Designing a minibinder against 2-aminomuconate deaminase

This site on 2-aminomuconate deaminase is largely polar, with acidic side chains, lysines and histidines spread over loops and a helical surface. Water already solvates such groups well, so a binder must repay the cost of displacing it, with little hydrophobic surface to help.

Target sequence: MAINTDKAAKPVGKYVHAKEAGDLVFLSGVGPRHPETDEIPAGIEDQTHAVFSNVKAILEAANLSMSNVVDIMVFLTNMKDDFSRFNQIYAEYLDGFEVTRTTIEVGSLPTPISVEFKVVAQK

Starting binder, 93 residues: MSEAEIYAEILKEIGRAAPREALREIIEIGREIIRRGEASKDGEVDLAYFFYWMRKAVESGDAELFIKVARHMFRMGNPEMQRVALEELEKLA

The two are predicted to dock like this:
Amino acid sequence: MAINTDKAAKPVGKYVHAKEAGDLVFLSGVGPRHPETDEIPAGIEDQTHAVFSNVKAILEAANLSMSNVVDIMVFLTNMKDDFSRFNQIYAEYLDGFEVTRTTIEVGSLPTPISVEFKVVAQK
Amino acid sequence: MSEAEIYAEILKEIGRAAPREALREIIEIGREIIRRGEASKDGEVDLAYFFYWMRKAVESGDAELFIKVARHMFRMGNPEMQRVALEELEKLA
Repeated sequence: MAINTDKAAKPVGKYVHAKEAGDLVFLSGVGPRHPETDEIPAGIEDQTHAVFSNVKAILEAANLSMSNVVDIMVFLTNMKDDFSRFNQIYAEYLDGFEVTRTTIEVGSLPTPISVEFKVVAQK
Repeated sequence: MSEAEIYAEILKEIGRAAPREALREIIEIGREIIRRGEASKDGEVDLAYFFYWMRKAVESGDAELFIKVARHMFRMGNPEMQRVALEELEKLA
């Protein structure tokens, strides 16, 4: 089942916010764009908050919450400058949850952003 | 201060700083969202994120930015948060 919501940043291409496959729910890559303003916050702190806000909105549209998240792949465009502050904020959102993670640096992402998540959740 | 109280204070500050016409639109948007039942179930909101966008709207003075930020914020609240925030905004009108 495909899941979309207007409470999260709009897709920039031909994809849905999330899709169910059995008990798993796969989110498309989630960036920090605001769903109403279409703006990207200036720094890694505010972008990380924005990504989590979009993730929570998509999960809610699937009748899930952060407690259903099983894995997060994190893409950063500037690991050296941003990882420490990103990681502090990430830990606050994931406090009390057991979630696997991979964090990698990429050369670029489709929009001029510092961070993007790929999330898998389970019902 | 509870999360619901902080949520309402952020929306109230948005309303205080907004141009008068934008404040009227924000109130109407809040009423519409409540009437349609467009609430978050648990109201788990990220107040730091809302503070950021409130600050951006205030700094800009842009009526449209005030409206967009307020609309998104209303839709992320649970029914109690929405109701309290709308009551506070209506006092400003």

All structures and binding effects described here are computed, and none has been tested by experiment. Mutations are always in the binder, and each trial is made from, and compared with, the best design so far.

Trial 1 pairs Ala17→Glu in helix 1, which has no steady target contact, with Ala39→Gly, at a loop residue that grazes target Lys7. The variant is expected to be a much weaker binder. It cannot be placed reliably on the target; glycine may loosen the loop, or glutamate may disturb the fold.

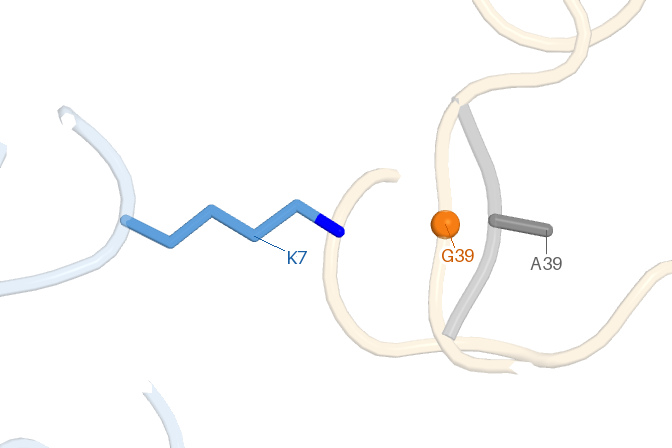
Ala39→Gly near target Lys7, overlaid on the earlier pose, with the old residue gray, the new one orange and the target blue. In every panel, a dashed line is a polar contact in that particular model; the description keeps to bonds found in a majority of the models.

Trial 2 makes Asp42→Arg, at a loop residue brushing target Glu60, and Tyr49→Met in helix 3, where the ring rests on target His49, Ala50 and Ser53. Predicted binding is far weaker. No dependable pose emerges, plausibly because methionine lacks the broad ring, though the charge reversal could also be responsible.

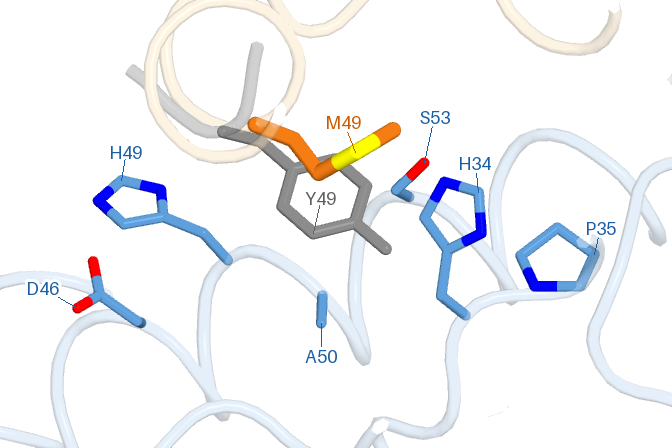
Tyr49→Met beside target His49, Ala50 and Ser53.

Trial 3 changes helix 4 with Arg71→Glu and His72→Gln. The arginine forms a salt bridge with target Glu36, while the histidine hydrogen-bonds to target His34 and touches Pro35 and Glu36. The modelled interface deteriorates sharply, leaving the pose uncertain. Repulsion from target Glu36 is a likely contributor.

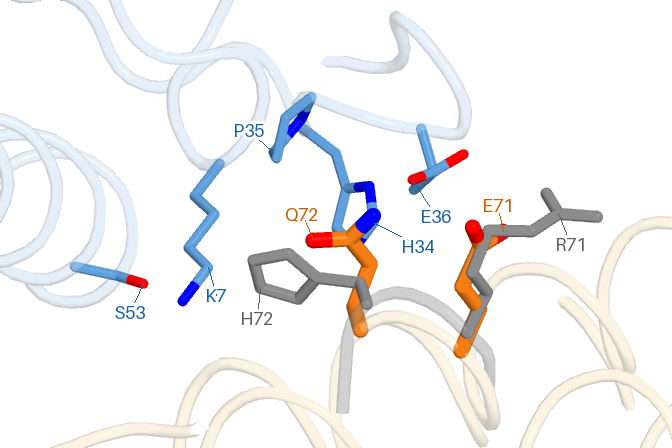
Arg71→Glu and His72→Gln on the earlier pose, near target His34, Pro35 and Glu36.

Trial 4 combines Asp46→Asn, Arg71→His and Arg75→Trp. The loop aspartate hydrogen-bonds to target His49 and Tyr93, and the arginines pair with target Glu36 and Asp6 respectively. The set is computed to be very unfavorable. Its contacts cannot be assigned, but removing positive charges that face target acids probably hurts.

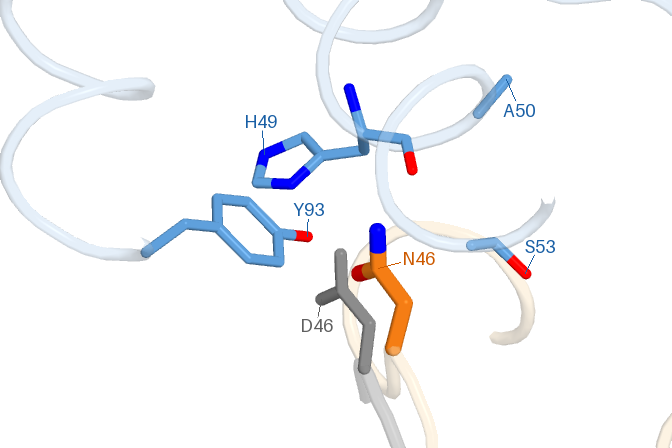
Asp46→Asn on the earlier pose, near target His49 and Tyr93.

Trial 5 makes Tyr7→Phe, at a helix 1 position without steady target contact, and Asp46→His, replacing the partner of target His49 and Tyr93. This design is predicted to bind more tightly, and both mutations are kept. His46 retains the hydrogen bond to target Tyr93 and lies against Lys56 in place of His49, while binder His72 loses its hydrogen bond to target His34. The new packing may help, but so may Phe7, indirectly.

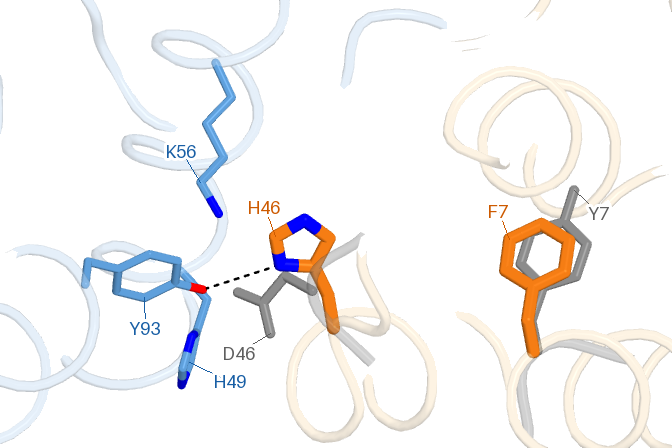
Asp46→His and Tyr7→Phe, with target His49, Lys56 and Tyr93.

Trial 6 makes only Leu65→Lys in helix 4, where leucine touches target Thr37. The modelled interface improves greatly, and this becomes the best design so far. Lys65 forms a salt bridge with target Glu39, suggesting that this acidic loop suits a long, positive side chain better than a hydrophobic one.

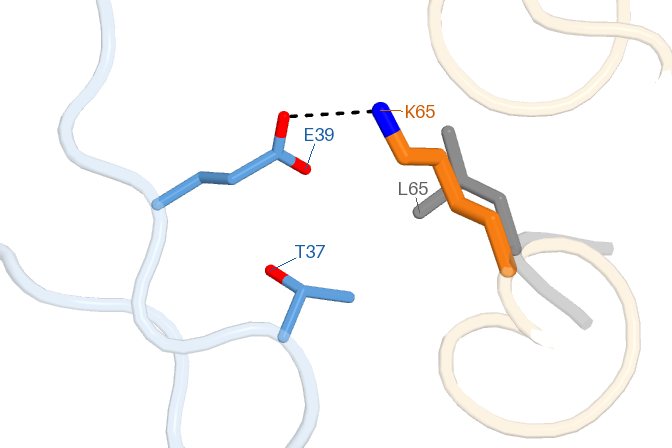
Leu65→Lys beside target Thr37 and Glu39.

Trial 7 combines Glu38→Tyr, His46→Met and Trp53→Gln. In the loop, Glu38 has a backbone hydrogen bond with target Lys7, and His46 now bonds to target Lys56 and touches Tyr93. Binder Trp53, in helix 3, covers target His34, Glu39 and Pro41. Much weaker binding is predicted, with no trustworthy pose. Losing the large indole surface is one plausible cause.

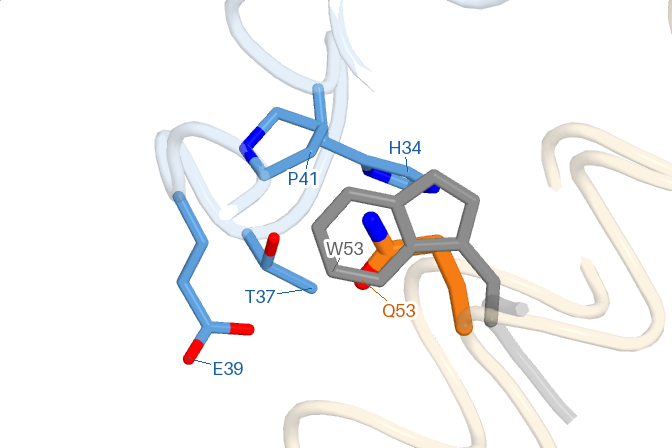
Trp53→Gln on the earlier pose, near target His34, Glu39 and Pro41.

Trial 8 makes His72→Tyr and Arg75→Lys. The histidine sits against target His34 and Pro35; the arginine pairs with target Asp6 and meets Lys7 through packing and a backbone hydrogen bond. The pair is computed to be strongly unfavorable. Yet Tyr72 adds a hydrogen bond to target Ser53, Lys75 adds a salt bridge to target Glu36, and binder Ala39 and Met76 engage target Lys7. Binder Ala48 leaves target His49, but the contacts do not readily explain so large a setback.

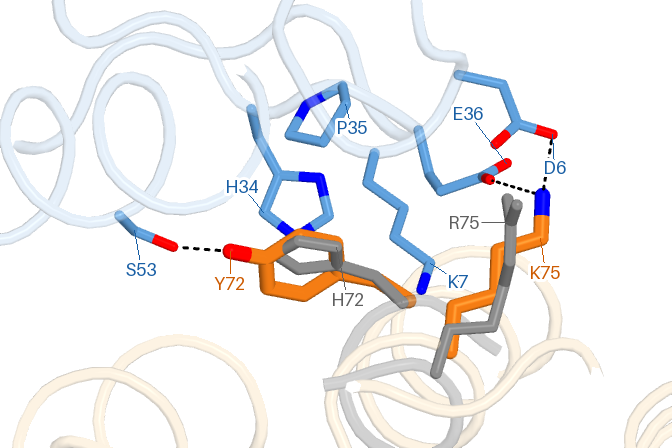
His72→Tyr and Arg75→Lys, with target Asp6, Lys7, His34, Glu36 and Ser53.

Trial 9 couples the same His72→Tyr with Tyr49→His, at the ring lying on target His49, Ala50 and Ser53. The variant is expected to be a weaker binder. Both new rings keep the old partners, and Tyr72 again bonds to target Ser53. Tyrosine may fit position 72 poorly, although neither trial isolates it.

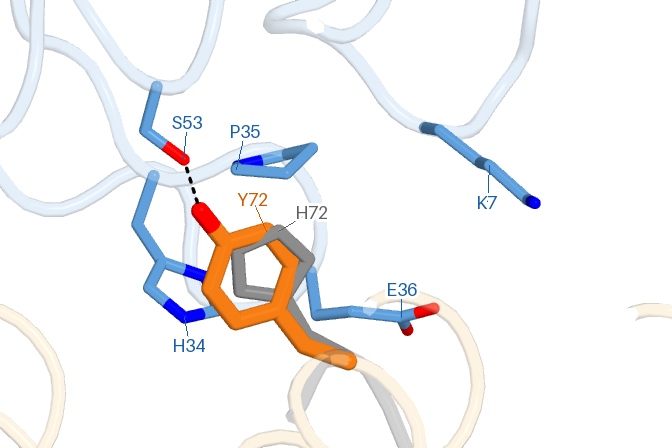
His72→Tyr beside target His34, Pro35 and Ser53.

Trial 10 makes Ala39→Leu, where alanine lightly touches target Lys7. The modelled interface deteriorates. Leu39 gains a hydrogen bond to that lysine, but through the backbone, so the larger hydrophobic side chain may be left with nothing useful to cover.

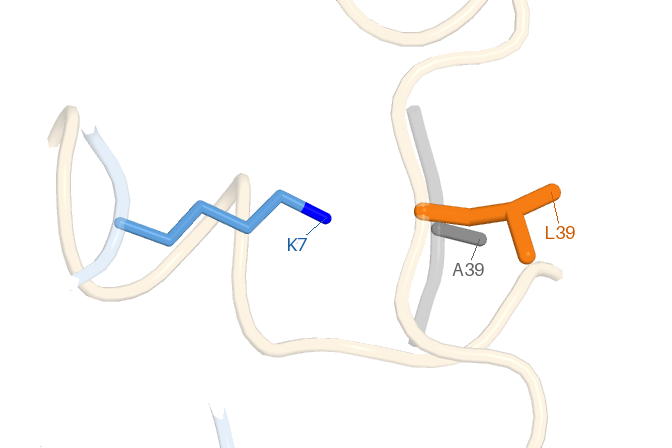
Ala39→Leu beside target Lys7.

Trial 11 introduces Phe50→Asn and Met54→Arg in helix 3 and Pro79→Ala in helix 5, none at a position in steady contact with the target. Tighter binding is predicted, and all three carry forward. The new residues also make no steady contact, while binder Met76 settles against target Lys7 and binder His46 leaves target Tyr93. The benefit may come indirectly from helix packing or added positive charge, and cannot be assigned to one mutation.

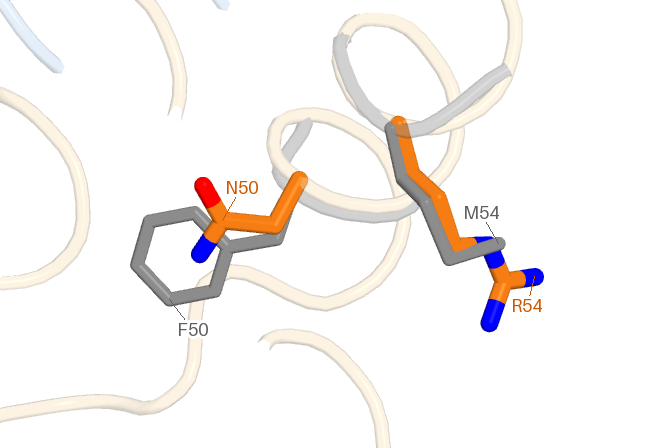
Phe50→Asn and Met54→Arg, with no target residue near enough to draw.

Trial 12 makes Ser40→Arg, at a loop serine that hydrogen-bonds to target Glu60. The design is predicted to bind far more weakly. Arg40 forms a salt bridge with that glutamate and nearby loop residues gain contacts, but binder Ala48 leaves target His49, and target Lys7 loses its backbone hydrogen bond with binder Arg75 and its packing with Met76. Accommodating the long side chain may shift the whole binder.

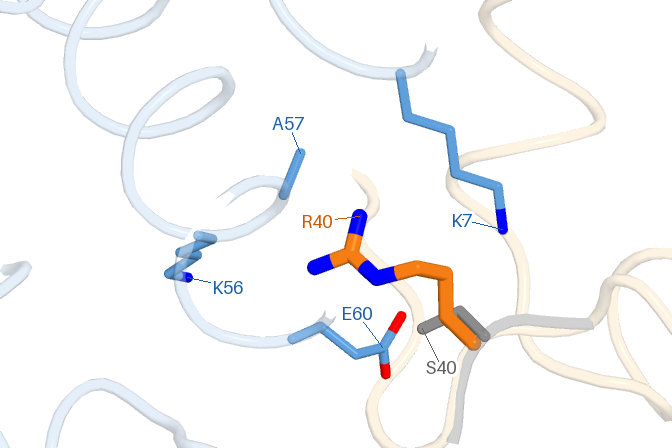
Ser40→Arg with target Lys7, Lys56, Ala57 and Glu60.

Trial 13 puts Ser40→Asn at that same partner of target Glu60, together with Lys68→Arg in helix 4, where lysine lies along target Glu36 and Thr37. The combination is computed to be unfavorable. Arg68 keeps those contacts, while Asn40 hydrogen-bonds to target Lys7 instead of Glu60, and binder Met76 leaves target Lys7. Position 40 may again prefer a small side chain, though Arg68 could contribute.

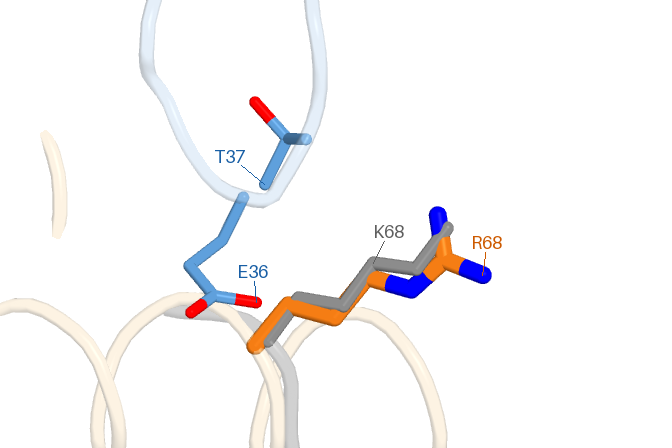
Lys68→Arg beside target Glu36 and Thr37.

Trial 14 makes Lys68→His and Arg75→Glu, replacing the lysine on target Glu36 and Thr37 and the arginine on target Asp6 and Lys7. A much weaker binder is expected, and its placement is unresolved. Both mutations remove positive charge near target acids, and Glu75 would probably repel target Asp6.

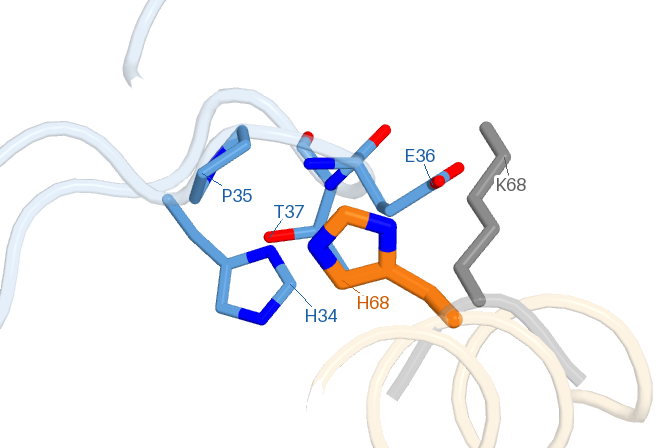
Lys68→His on the earlier pose, near target Glu36 and Thr37.

Trial 15 combines Ser40→Arg, Glu44→Thr and Trp53→Leu. The serine bonds to target Glu60, the loop glutamate pairs with target Lys56, and the tryptophan covers target His34, Glu39 and Pro41. The modelled interface deteriorates severely, with no reliable pose. Arg40 is already unfavorable alone, so the cost of the other two is unclear.

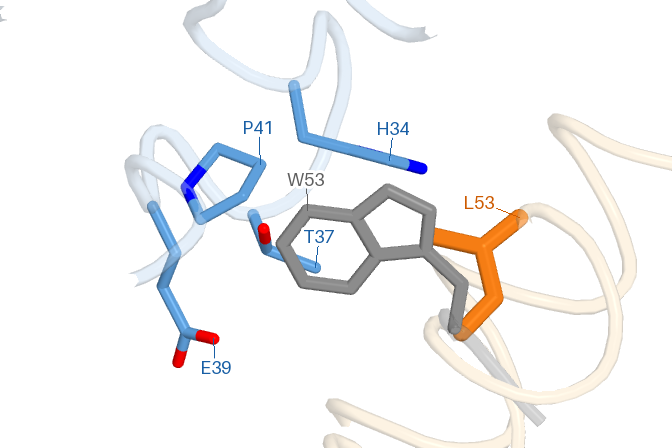
Trp53→Leu on the earlier pose, near target His34, Glu39 and Pro41.

Trial 16 makes only Lys68→Thr, at the contact with target Glu36 and Thr37. This is computed to be highly unfavorable, and no convincing bound arrangement appears. Threonine is short, uncharged and less suited to helices, any of which could account for the loss.

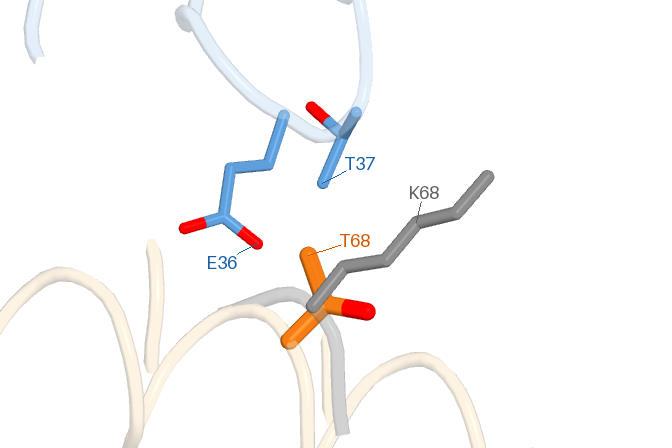
Lys68→Thr beside target Glu36 and Thr37.

The best design overall comes from trial 11 and carries Tyr7→Phe, Asp46→His, Phe50→Asn, Met54→Arg, Leu65→Lys and Pro79→Ala. It is predicted to bind far more tightly than the start, with a confidently modelled interface.

Final binder: MSEAEIFAEILKEIGRAAPREALREIIEIGREIIRRGEASKDGEVHLAYNFYWRRKAVESGDAEKFIKVARHMFRMGNAEMQRVALEELEKLA

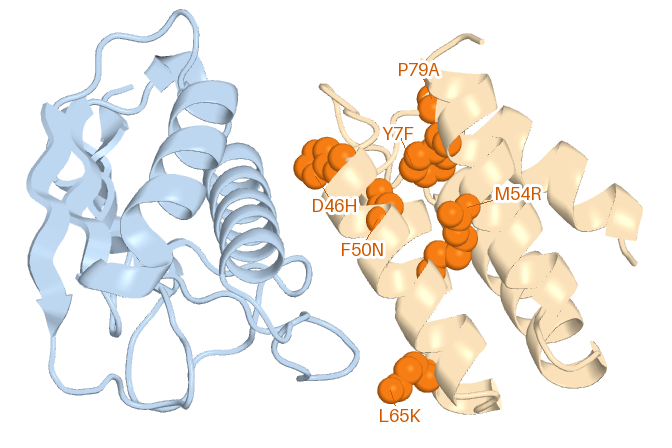
The final complex, with the target pale blue, the binder pale orange and side chains that differ from the start as orange spheres.

The predictions favor long, positive side chains along binder helix 4: Lys65 facing target Glu39, Lys68 and Arg71 facing target Glu36, and Arg75 facing target Asp6. Single mutations support this at positions 65 and 68. They also favor keeping the binder's rings, with Tyr49 on target His49, Tyr52 and Trp53 around target Pro41, and His72 on target His34, although that evidence comes from combined mutations and Tyr52 is never varied. In the binder loop, the preferred arrangement is a small hydrogen-bonding Ser40 at target Glu60, with Glu44 and His46 at target Lys56. The predictions argue against acids facing the target's acids, smaller replacements for the contacting rings, and extra bulk at binder positions 39 and 40, even when it brings a new hydrogen bond or salt bridge.